Q: Which surface of the target does the binder cover?

A: The target is the small subunit of acetolactate synthase from Coriobacteriia, a regulatory partner of the enzyme that begins branched-chain amino acid synthesis. The binder covers one face of it, made up of a helix, the exposed edge of a strand, and the loops beside them. Every structure and every outcome discussed here is a computer prediction; none has been measured in an experiment.

Q: Here are the two chains we start from.
Target sequence: MDKVLSVENFTLSIIVANRAGALSRVTGLFSRRGYNIDTLTVSPMVEDVTMSRIIMTSSGDEATRKQIIKQLDKLFDVKEVKLI
Starting binder sequence: SDEIYTLRLEDPDLGVTITFRFNRNNLHEFEIIFDSGTPVPQEFKVAFTAAFIAALQQDEEGDGRFTRREFRRIRRRYMRLLRRFERERRRRRR

Structure prediction before any mutation:
Amino acid sequence: MDKVLSVENFTLSIIVANRAGALSRVTGLFSRRGYNIDTLTVSPMVEDVTMSRIIMTSSGDEATRKQIIKQLDKLFDVKEVKLI
Amino acid sequence: SDEIYTLRLEDPDLGVTITFRFNRNNLHEFEIIFDSGTPVPQEFKVAFTAAFIAALQQDEEGDGRFTRREFRRIRRRYMRLLRRFERERRRRRR
């Protein structure tokens, strides 16, 4: 057994305004706090092209996951964060 | 779309493969995948992601399309980050 027993892989769906600097502010949050990113997929939303959906896979313990969601939800550009 | 471009950056010595997939006609549509047999530090993954996004947003051509010049710019920044990571890894392992 190793220390990864508490580390979980998880996927977030993040809806963000499709404006200059929005994605950089999201990645800046991860950089400042040392959060992990394994994959990042960004696409415009079909129903509203002024918005983009970010599908991000990451890893961390439950406390880290909750903190990531909480911090993302505080960003002005972010309209929604869901664990999927 | 039929304009999906794929860039693969590989370092066999480190066992790292990073794949970029993006729509040349819509730079808001892209994917970054870190596929590594050797653990890559989280700060490198984040720094690289930020550099890639910055390069996409710095398209001086103004049409929102990815160009060969943008590709070379991303590759250079990426290789610089990889070399820094490798130097730091070697120093810690000595």
């Amino acid at each position: 057994m190793d220390k990864v027993l508490s580390v979980e892989n998880f996927t977030l769906s993040i809806i963000v305004a499709n404006r200059a600097g929005a994605l950089s502010r999201v990645t800046g949050l991860f950089s400042r706090r040392g959060y992990n990113i394994d994959t990042l997929t960004v696409s415009p939303m079909v129903e509203d092209v002024t918005m983009s959906r970010i599908i991000m896979t990451s890893s961390g313990d439950e406390a880290t996951r909750k903190q990531i969601i909480k911090q993302l939800d505080k960003l002005f550009d972010v309209k929604e964060v869901k664990l999927i | 779309s039929d304009e999906i471009y794929t860039l693969r950056l590989e370092d066999p010595d480190l066992g790292v493969t990073i794949t970029f997939r993006f729509n040349r006609n819509n730079l808001h549509e892209f994917e970054i995948i870190f596929d590594s047999g050797t653990p890559v530090p989280q700060e490198f993954k984040v720094a690289f992601t930020a550099a890639f996004i910055a390069a996409l947003q710095q398209d001086e051509e103004g049409d929102g399309r990815f160009t060969r010049r943008e590709f070379r710019r991303i590759r250079r920044r990426y290789m610089r980050l990889l070399r820094r990571f490798e130097r730091e890894r070697r120093r810690r392992r000595r």
How does the binder sit on that face?

A: One binder strand, residues 30 to 34, pairs with target strand residues 38 to 42 through backbone hydrogen bonds. The binder's Phe30 also reaches target Leu23, Leu40 and Val42. Alongside, a binder helix places Gln42 and Lys45 near target Asn36, with Lys45 also forming a salt bridge to target Asp38. Further along that helix, Val46 meets target Phe30 and Ser31, and Ile53 meets target Leu23.

Q: Trial 1 puts asparagine in place of His28 and methionine in place of Phe44. His28 sits in the loop before the pairing strand, lightly touching target Asn18, Val42, Ser43 and Pro44. Phe44 is on the helix and has no steady contact with the target. Do these substitutions strengthen how the binder holds onto the target?

A: No, predicted binding stays roughly where it was, so the starting design remains the best design so far. Asn28 keeps the same light contacts and adds one to target Ser52, while Met44 still touches nothing steadily. One polar side chain has probably replaced another without gaining a firm partner.

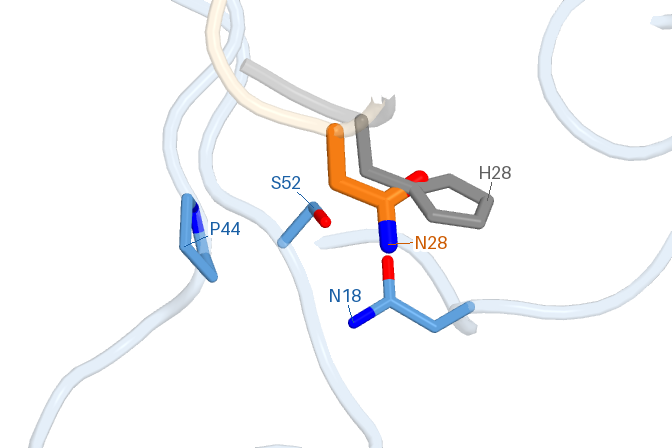
Asparagine in place of His28 (old side chain gray, new one orange), with target Asn18, Pro44 and Ser52 in blue. Each close-up shows one of several predicted models, with close polar atoms joined by dashes; the text counts only contacts that most of the models share.

Q: Trial 2 returns to the starting design, with tyrosine in place of His28 and leucine in place of Val46. His28 has the light loop contacts just described, and Val46 lies against target Phe30 and Ser31. Do they improve binding, or are they a liability?

A: They're a liability: binding is predicted to weaken, and the pair is dropped. The model gives no reliable placement for either new side chain. Both are larger than what they replace, so crowding is a possible reason, but the trial can't say which one matters.

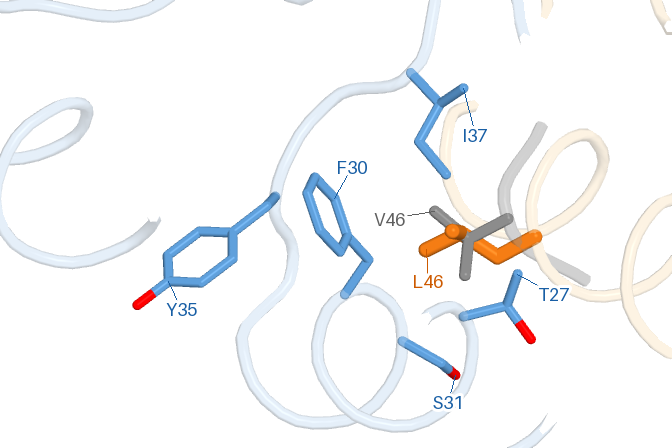
Leucine in place of Val46, with target Thr27, Phe30, Ser31, Tyr35 and Ile37.

Q: Trial 3 has valine in place of Ile32, alanine in place of Gln42 and glutamate in place of Gln57. Ile32 pairs through its backbone with target Leu40, Gln42 rests on target Asn36, and Gln57, far along the helix, lightly touches target Ser24. Would you expect these substitutions to loosen this binder's hold on the target?

A: No, they're predicted to tighten it, and all three carry forward in the best design so far. Val32 keeps the backbone hydrogen bond, Ala42 still rests on Asn36, and Glu57 now hydrogen-bonds to Ser24. That new bond may help, though the three changes arrive together and can't be credited separately.

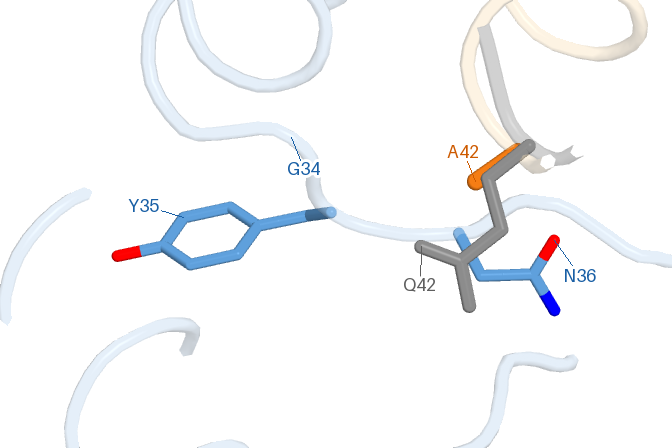
Alanine in place of Gln42, with target Gly34, Tyr35 and Asn36.

Q: Trial 4 makes a single change: phenylalanine in place of Ala50, a helix residue that lightly touches target Thr27. Does it strengthen how the binder holds onto the target?

A: No, binding is predicted to get weaker, and Ala50 stays. The new side chain has no dependable position in the model. Phenylalanine is much larger than alanine, so the likely problem is too little room beside Thr27.

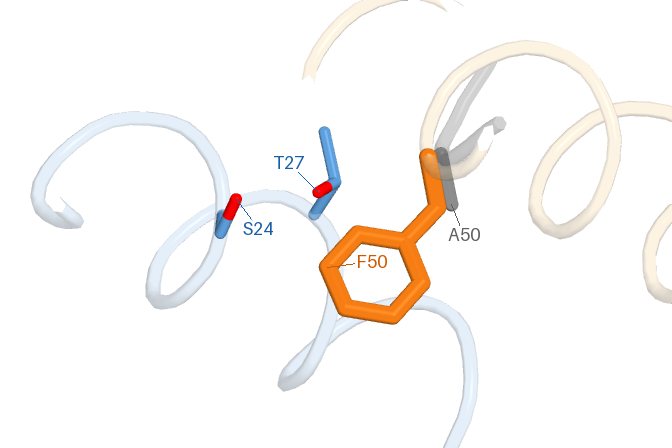
Phenylalanine in place of Ala50, with target Ser24 and Thr27.

Q: Trial 5 puts valine in place of Ile18, aspartate in place of His28 and valine in place of Ile33. Ile18 has no steady target contact, His28 now leans on target Asn18, and Ile33 covers target Thr39 from the pairing strand. Do they improve binding, or are they a liability?

A: They're predicted to improve binding, and the trio joins the best design so far. Asp28 settles against target Pro44, Val33 still covers Thr39, and Val18 remains away from the target. The contacts change little, so they don't show which substitution helps.

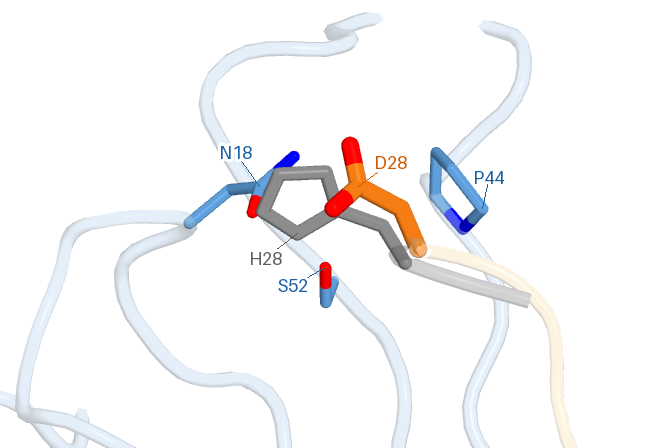
Aspartate in place of His28, with target Asn18, Pro44 and Ser52.

Q: Trial 6 has arginine in place of Glu29, proline in place of Glu31 and alanine in place of Glu57. Glu29 lightly touches target Val42, Ser43 and Pro44. Glu31 lies against target Thr41, and Glu57 hydrogen-bonds to target Ser24 and to the backbone of target Gly21. Would you expect them to loosen the binder's hold?

A: Yes, the predicted loosening is large, and none is kept. The new side chains can't be placed with confidence. Alanine can't make the side-chain hydrogen bonds of Glu57, and proline lacks the backbone N-H that strands use for pairing; either could contribute, but the trial doesn't separate them.

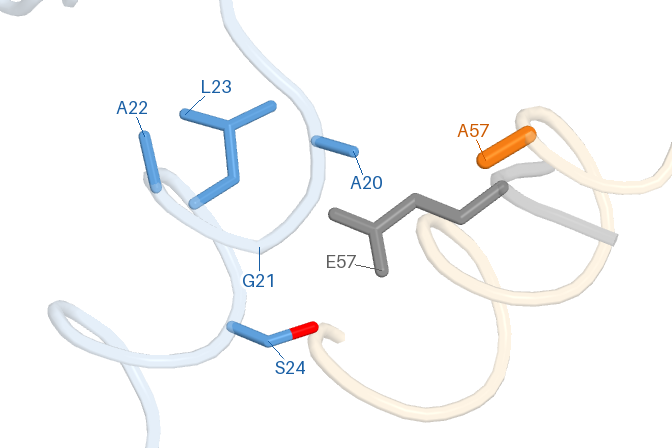
Alanine in place of Glu57, laid onto the earlier design's pose, with target Ala20, Gly21, Ala22, Leu23 and Ser24.

Q: Trial 7 puts serine in place of Phe30, threonine in place of Val32 and leucine in place of Lys45. Phe30 covers target Leu23 and Val42 and pairs with Val42 through its backbone. Val32 pairs with target Leu40 the same way, while Lys45 bonds to target Asn36 and Asp38. Do these strengthen how the binder holds on?

A: No, binding is predicted to become far weaker, and the best design so far is unchanged. No trustworthy pose emerges for the replacements. Serine offers much less greasy surface than phenylalanine, and leucine has no charge to pair with Asp38, so both losses plausibly hurt.

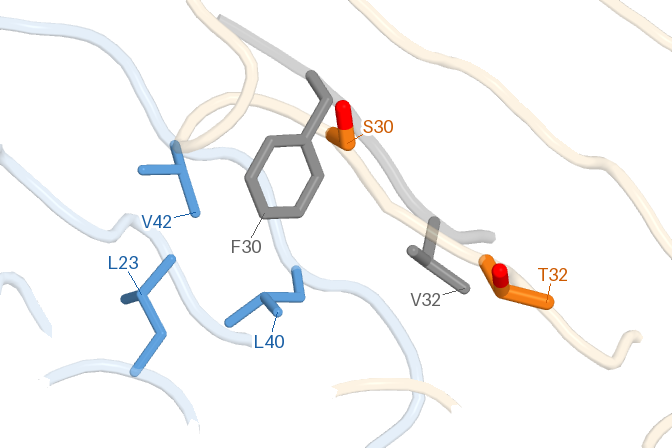
Serine in place of Phe30 and threonine in place of Val32, laid onto the earlier design's pose, with target Leu23, Leu40 and Val42.

Q: Trial 8 has glutamate in place of Val33, valine in place of Ala42 and leucine in place of Val46. Val33 covers target Thr39, Ala42 rests on target Asn36, and Val46 meets target Phe30, Ser31 and Ile37. Do they improve binding, or are they a liability?

A: They're a serious liability in the prediction, and all three are discarded. The model can't settle the new side chains. Every one is bulkier than its predecessor, and glutamate also brings a charge, but the blame can't be divided.

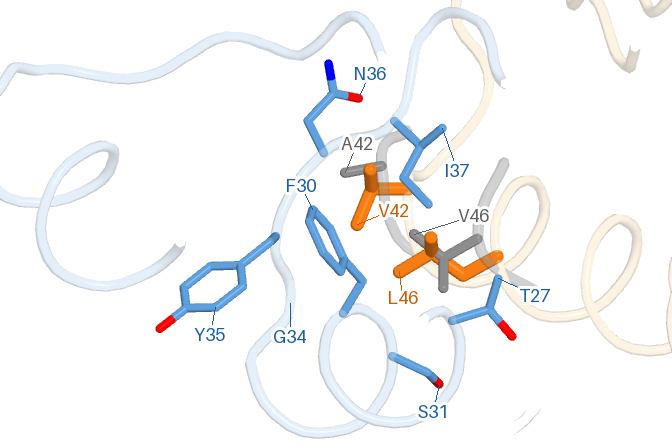
Leucine in place of Val46 and valine in place of Ala42, with target Thr27, Phe30, Ser31, Gly34, Tyr35, Asn36 and Ile37.

Q: Trial 9 puts phenylalanine in place of Asp28, threonine in place of Ala42 and glycine in place of Ala50. Asp28 sits against target Pro44, Ala42 against target Asn36, and Ala50 lightly touches target Thr27. Would you expect them to loosen the hold?

A: Yes, by a wide margin in the prediction, so the previous design stands. None of the new residues gets a clear placement. Glycine tends to make helices more flexible, which is one possible cause among three.

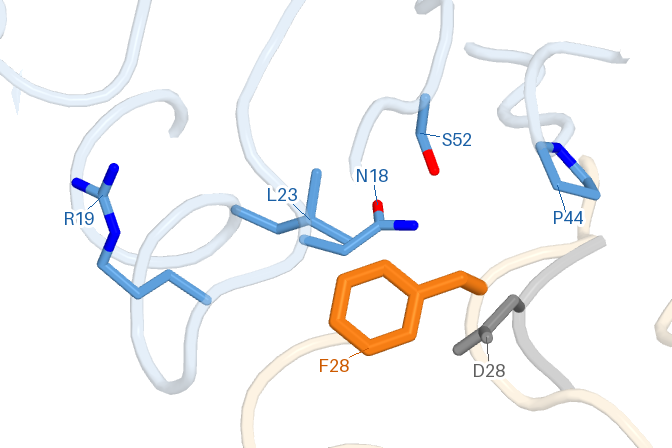
Phenylalanine in place of Asp28, with target Asn18, Arg19, Leu23, Pro44 and Ser52.

Q: Trial 10 changes one residue: serine in place of Glu31, which lies against target Thr41. Does it strengthen how the binder holds onto the target?

A: Yes, it's predicted to strengthen binding, and Ser31 enters the best design so far. Serine keeps the contact with Thr41. A small, uncharged side chain probably suits this neighbor better than a charged one with no partner there.

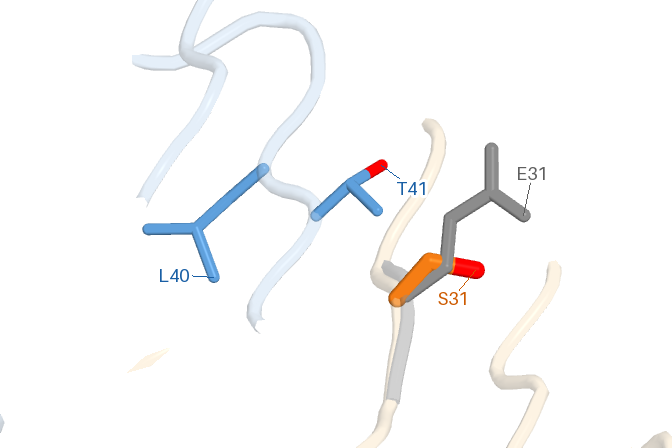
Serine in place of Glu31, with target Leu40 and Thr41.

Q: Trial 11 has arginine in place of Glu29, tryptophan in place of Lys45, valine in place of Ala50 and serine in place of Ile53. Glu29 and Ala50 make only light contacts, Lys45 holds target Asn36 and Asp38, and Ile53 covers target Leu23. Do they improve binding, or are they a liability?

A: They're a liability, with predicted binding far weaker, and none carries forward. The model offers no firm pose for them. Tryptophan can't replace lysine's salt bridge, and serine is a poor greasy partner for Leu23, so those are the likelier culprits.

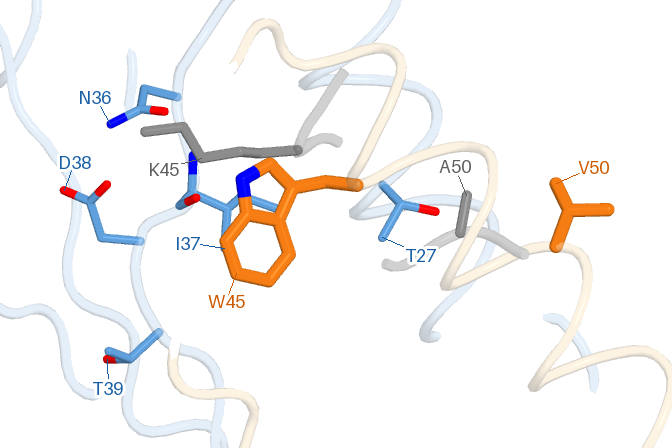
Tryptophan in place of Lys45 and valine in place of Ala50, laid onto the earlier design's pose, with target Thr27, Asn36, Ile37, Asp38 and Thr39.

Q: Trial 12 puts glutamate in place of Asp28, leucine in place of Glu29, methionine in place of Phe34 and glycine in place of Ala50. Asp28 now hydrogen-bonds to target Asn18 as well as touching Pro44. Glu29 and Ala50 touch the target lightly, and Phe34 pairs with target Asp38 through its backbone. Would you expect them to loosen the hold?

A: Yes, predicted binding falls sharply, and the best design so far stays put. The replacements have no settled positions. Glutamate keeps the charge of Asp28 but is longer, which may disturb a close fit; the other three changes could matter as much.

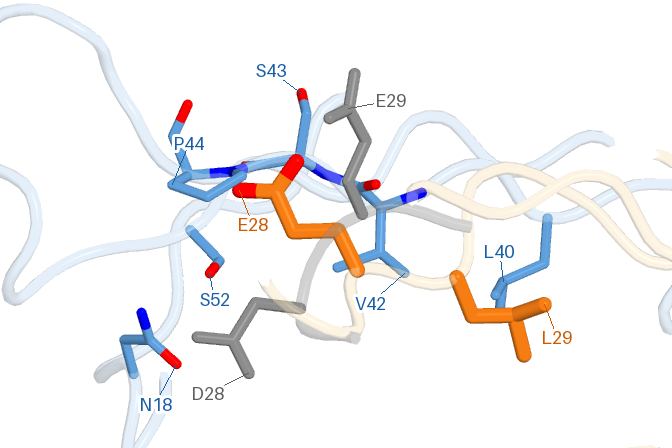
Glutamate in place of Asp28 and leucine in place of Glu29, laid onto the earlier design's pose, with target Asn18, Leu40, Val42, Ser43, Pro44 and Ser52.

Q: Trial 13 puts leucine at three positions, in place of Asn26, Ser31 and Glu57. Asn26 lightly touches target Pro44, Ser31 lies on target Thr41, and Glu57 is lightly in touch with target Gly21 and Ser24. Do these strengthen how the binder holds on?

A: No, binding is predicted to be far weaker, and all three are rejected. Their poses are uncertain. Each swaps a polar side chain for a greasy one, which may suit these polar surroundings poorly.

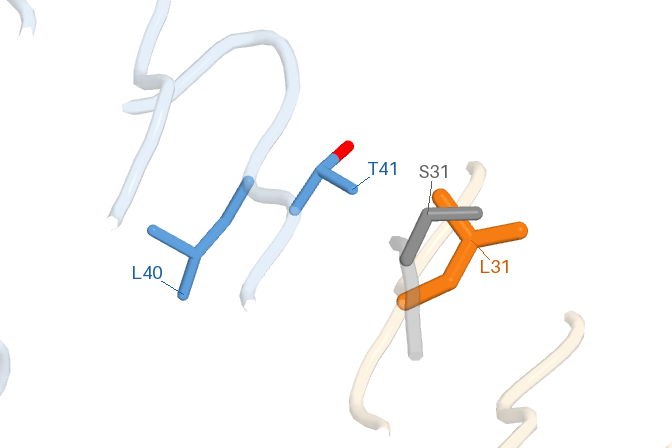
Leucine in place of Ser31, with target Leu40 and Thr41.

Q: Trial 14 has leucine in place of Val16, alanine in place of Val46, threonine in place of Ala50 and tyrosine in place of Ala54. Val46 meets target Phe30, Ser31 and Ile37, and Ala50 lightly touches target Thr27. Val16 and Ala54 have no steady target contact. Do they improve binding, or are they a liability?

A: They're predicted to improve it, and all four carry forward. Ala46 keeps Phe30 and Ser31 but loses Ile37, Thr50 hydrogen-bonds to Thr27, and Tyr54 lightly touches target Ser24. Glu57 regains its bond to the Gly21 backbone. The added hydrogen bonds are a reasonable explanation, though not a proof for any single change.

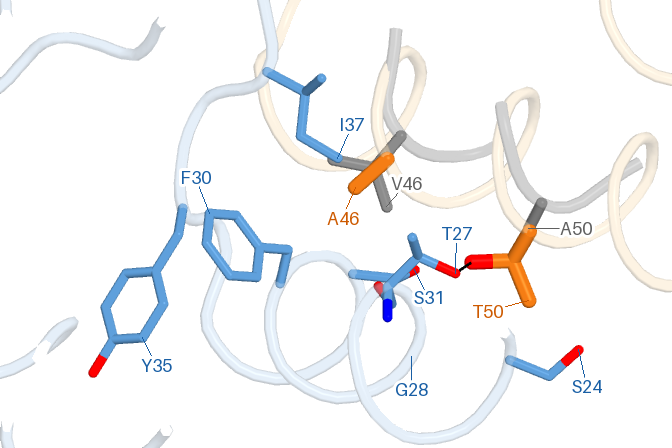
Alanine in place of Val46 and threonine in place of Ala50, with target Ser24, Thr27, Gly28, Phe30, Ser31, Tyr35 and Ile37.

Q: Trial 15 puts leucine in place of both Phe48 and Tyr54. Phe48 has no steady target contact, and Tyr54 only grazes target Ser24. Would you expect them to loosen the hold?

A: No, they're predicted to tighten it, and both join the best design so far. Leu54 sits more firmly against Ser24, and Glu57 now also rests on target Ala20. Leucine's smaller size may allow the closer fit, but Leu48, still clear of the target, could contribute too.

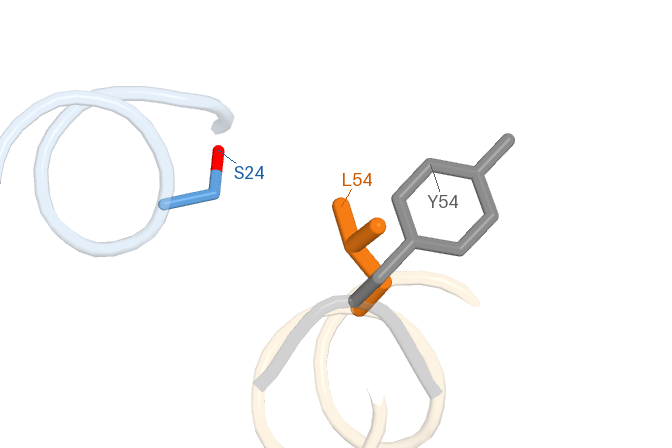
Leucine in place of Tyr54, with target Ser24.

Q: Trial 16 has proline in place of Arg24, a loop residue with no steady target contact. Does it strengthen how the binder holds onto the target?

A: No, binding is predicted to get weaker, so Arg24 stays. Pro24 doesn't touch the target either, and Glu57 loses its contact with Ala20. The contacts don't really explain the result; proline's rigidity may disturb the binder's own loop.

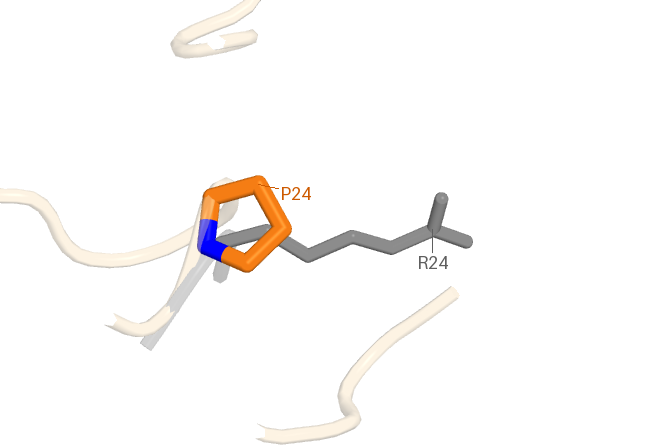
Proline in place of Arg24, with no target residue close enough to be drawn.

Q: Which design ends up best?

A: The one from trial 15, predicted to bind far better than the starting design.
Final binder sequence: SDEIYTLRLEDPDLGLTVTFRFNRNNLDEFSVVFDSGTPVPAEFKAALTTAFILALEQDEEGDGRFTRREFRRIRRRYMRLLRRFERERRRRRR

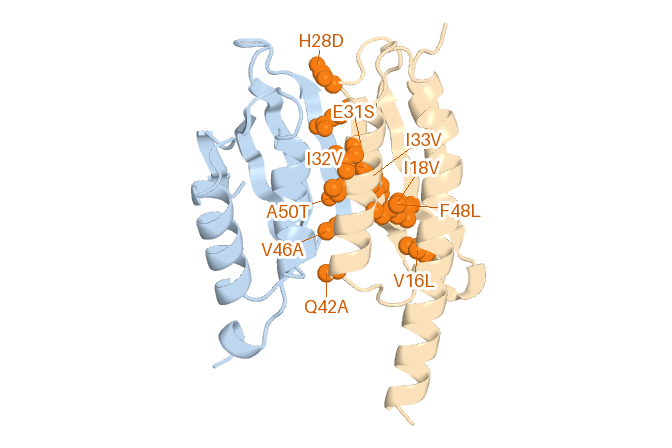
The whole final complex, target pale blue and binder pale orange, with side chains that differ from the start as orange spheres.

Q: What does this target want from a binder?

A: The predictions favor a strand that pairs with target residues 38 to 42, with Phe30 kept as the greasy anchor over Leu23, Leu40 and Val42. Position 31 favors small, polar serine over glutamate, the clearest lesson here because that change was tested alone. Valine serves well at 32 and 33.

On the helix, the predictions favor lysine at 45, facing Asn36 and Asp38, and small alanine at 42 and 46. Threonine at 50 can bond to Thr27, whereas phenylalanine there weakens binding even on its own. Isoleucine at 53 and leucine at 54 supply greasy contact near Leu23 and Ser24, and glutamate at 57 can reach the Gly21 backbone. In the loop, aspartate at 28 suits Asn18 and Pro44.

What to avoid is bulk at 28, 42, 46 and 50, loss of the charge at 45, and greasy replacements at 31 and 57. Apart from phenylalanine at 50, those warnings rest on substitutions tested in groups, so they're leanings rather than settled rules. Proline at 24 is also best avoided, even though that residue never touches the target.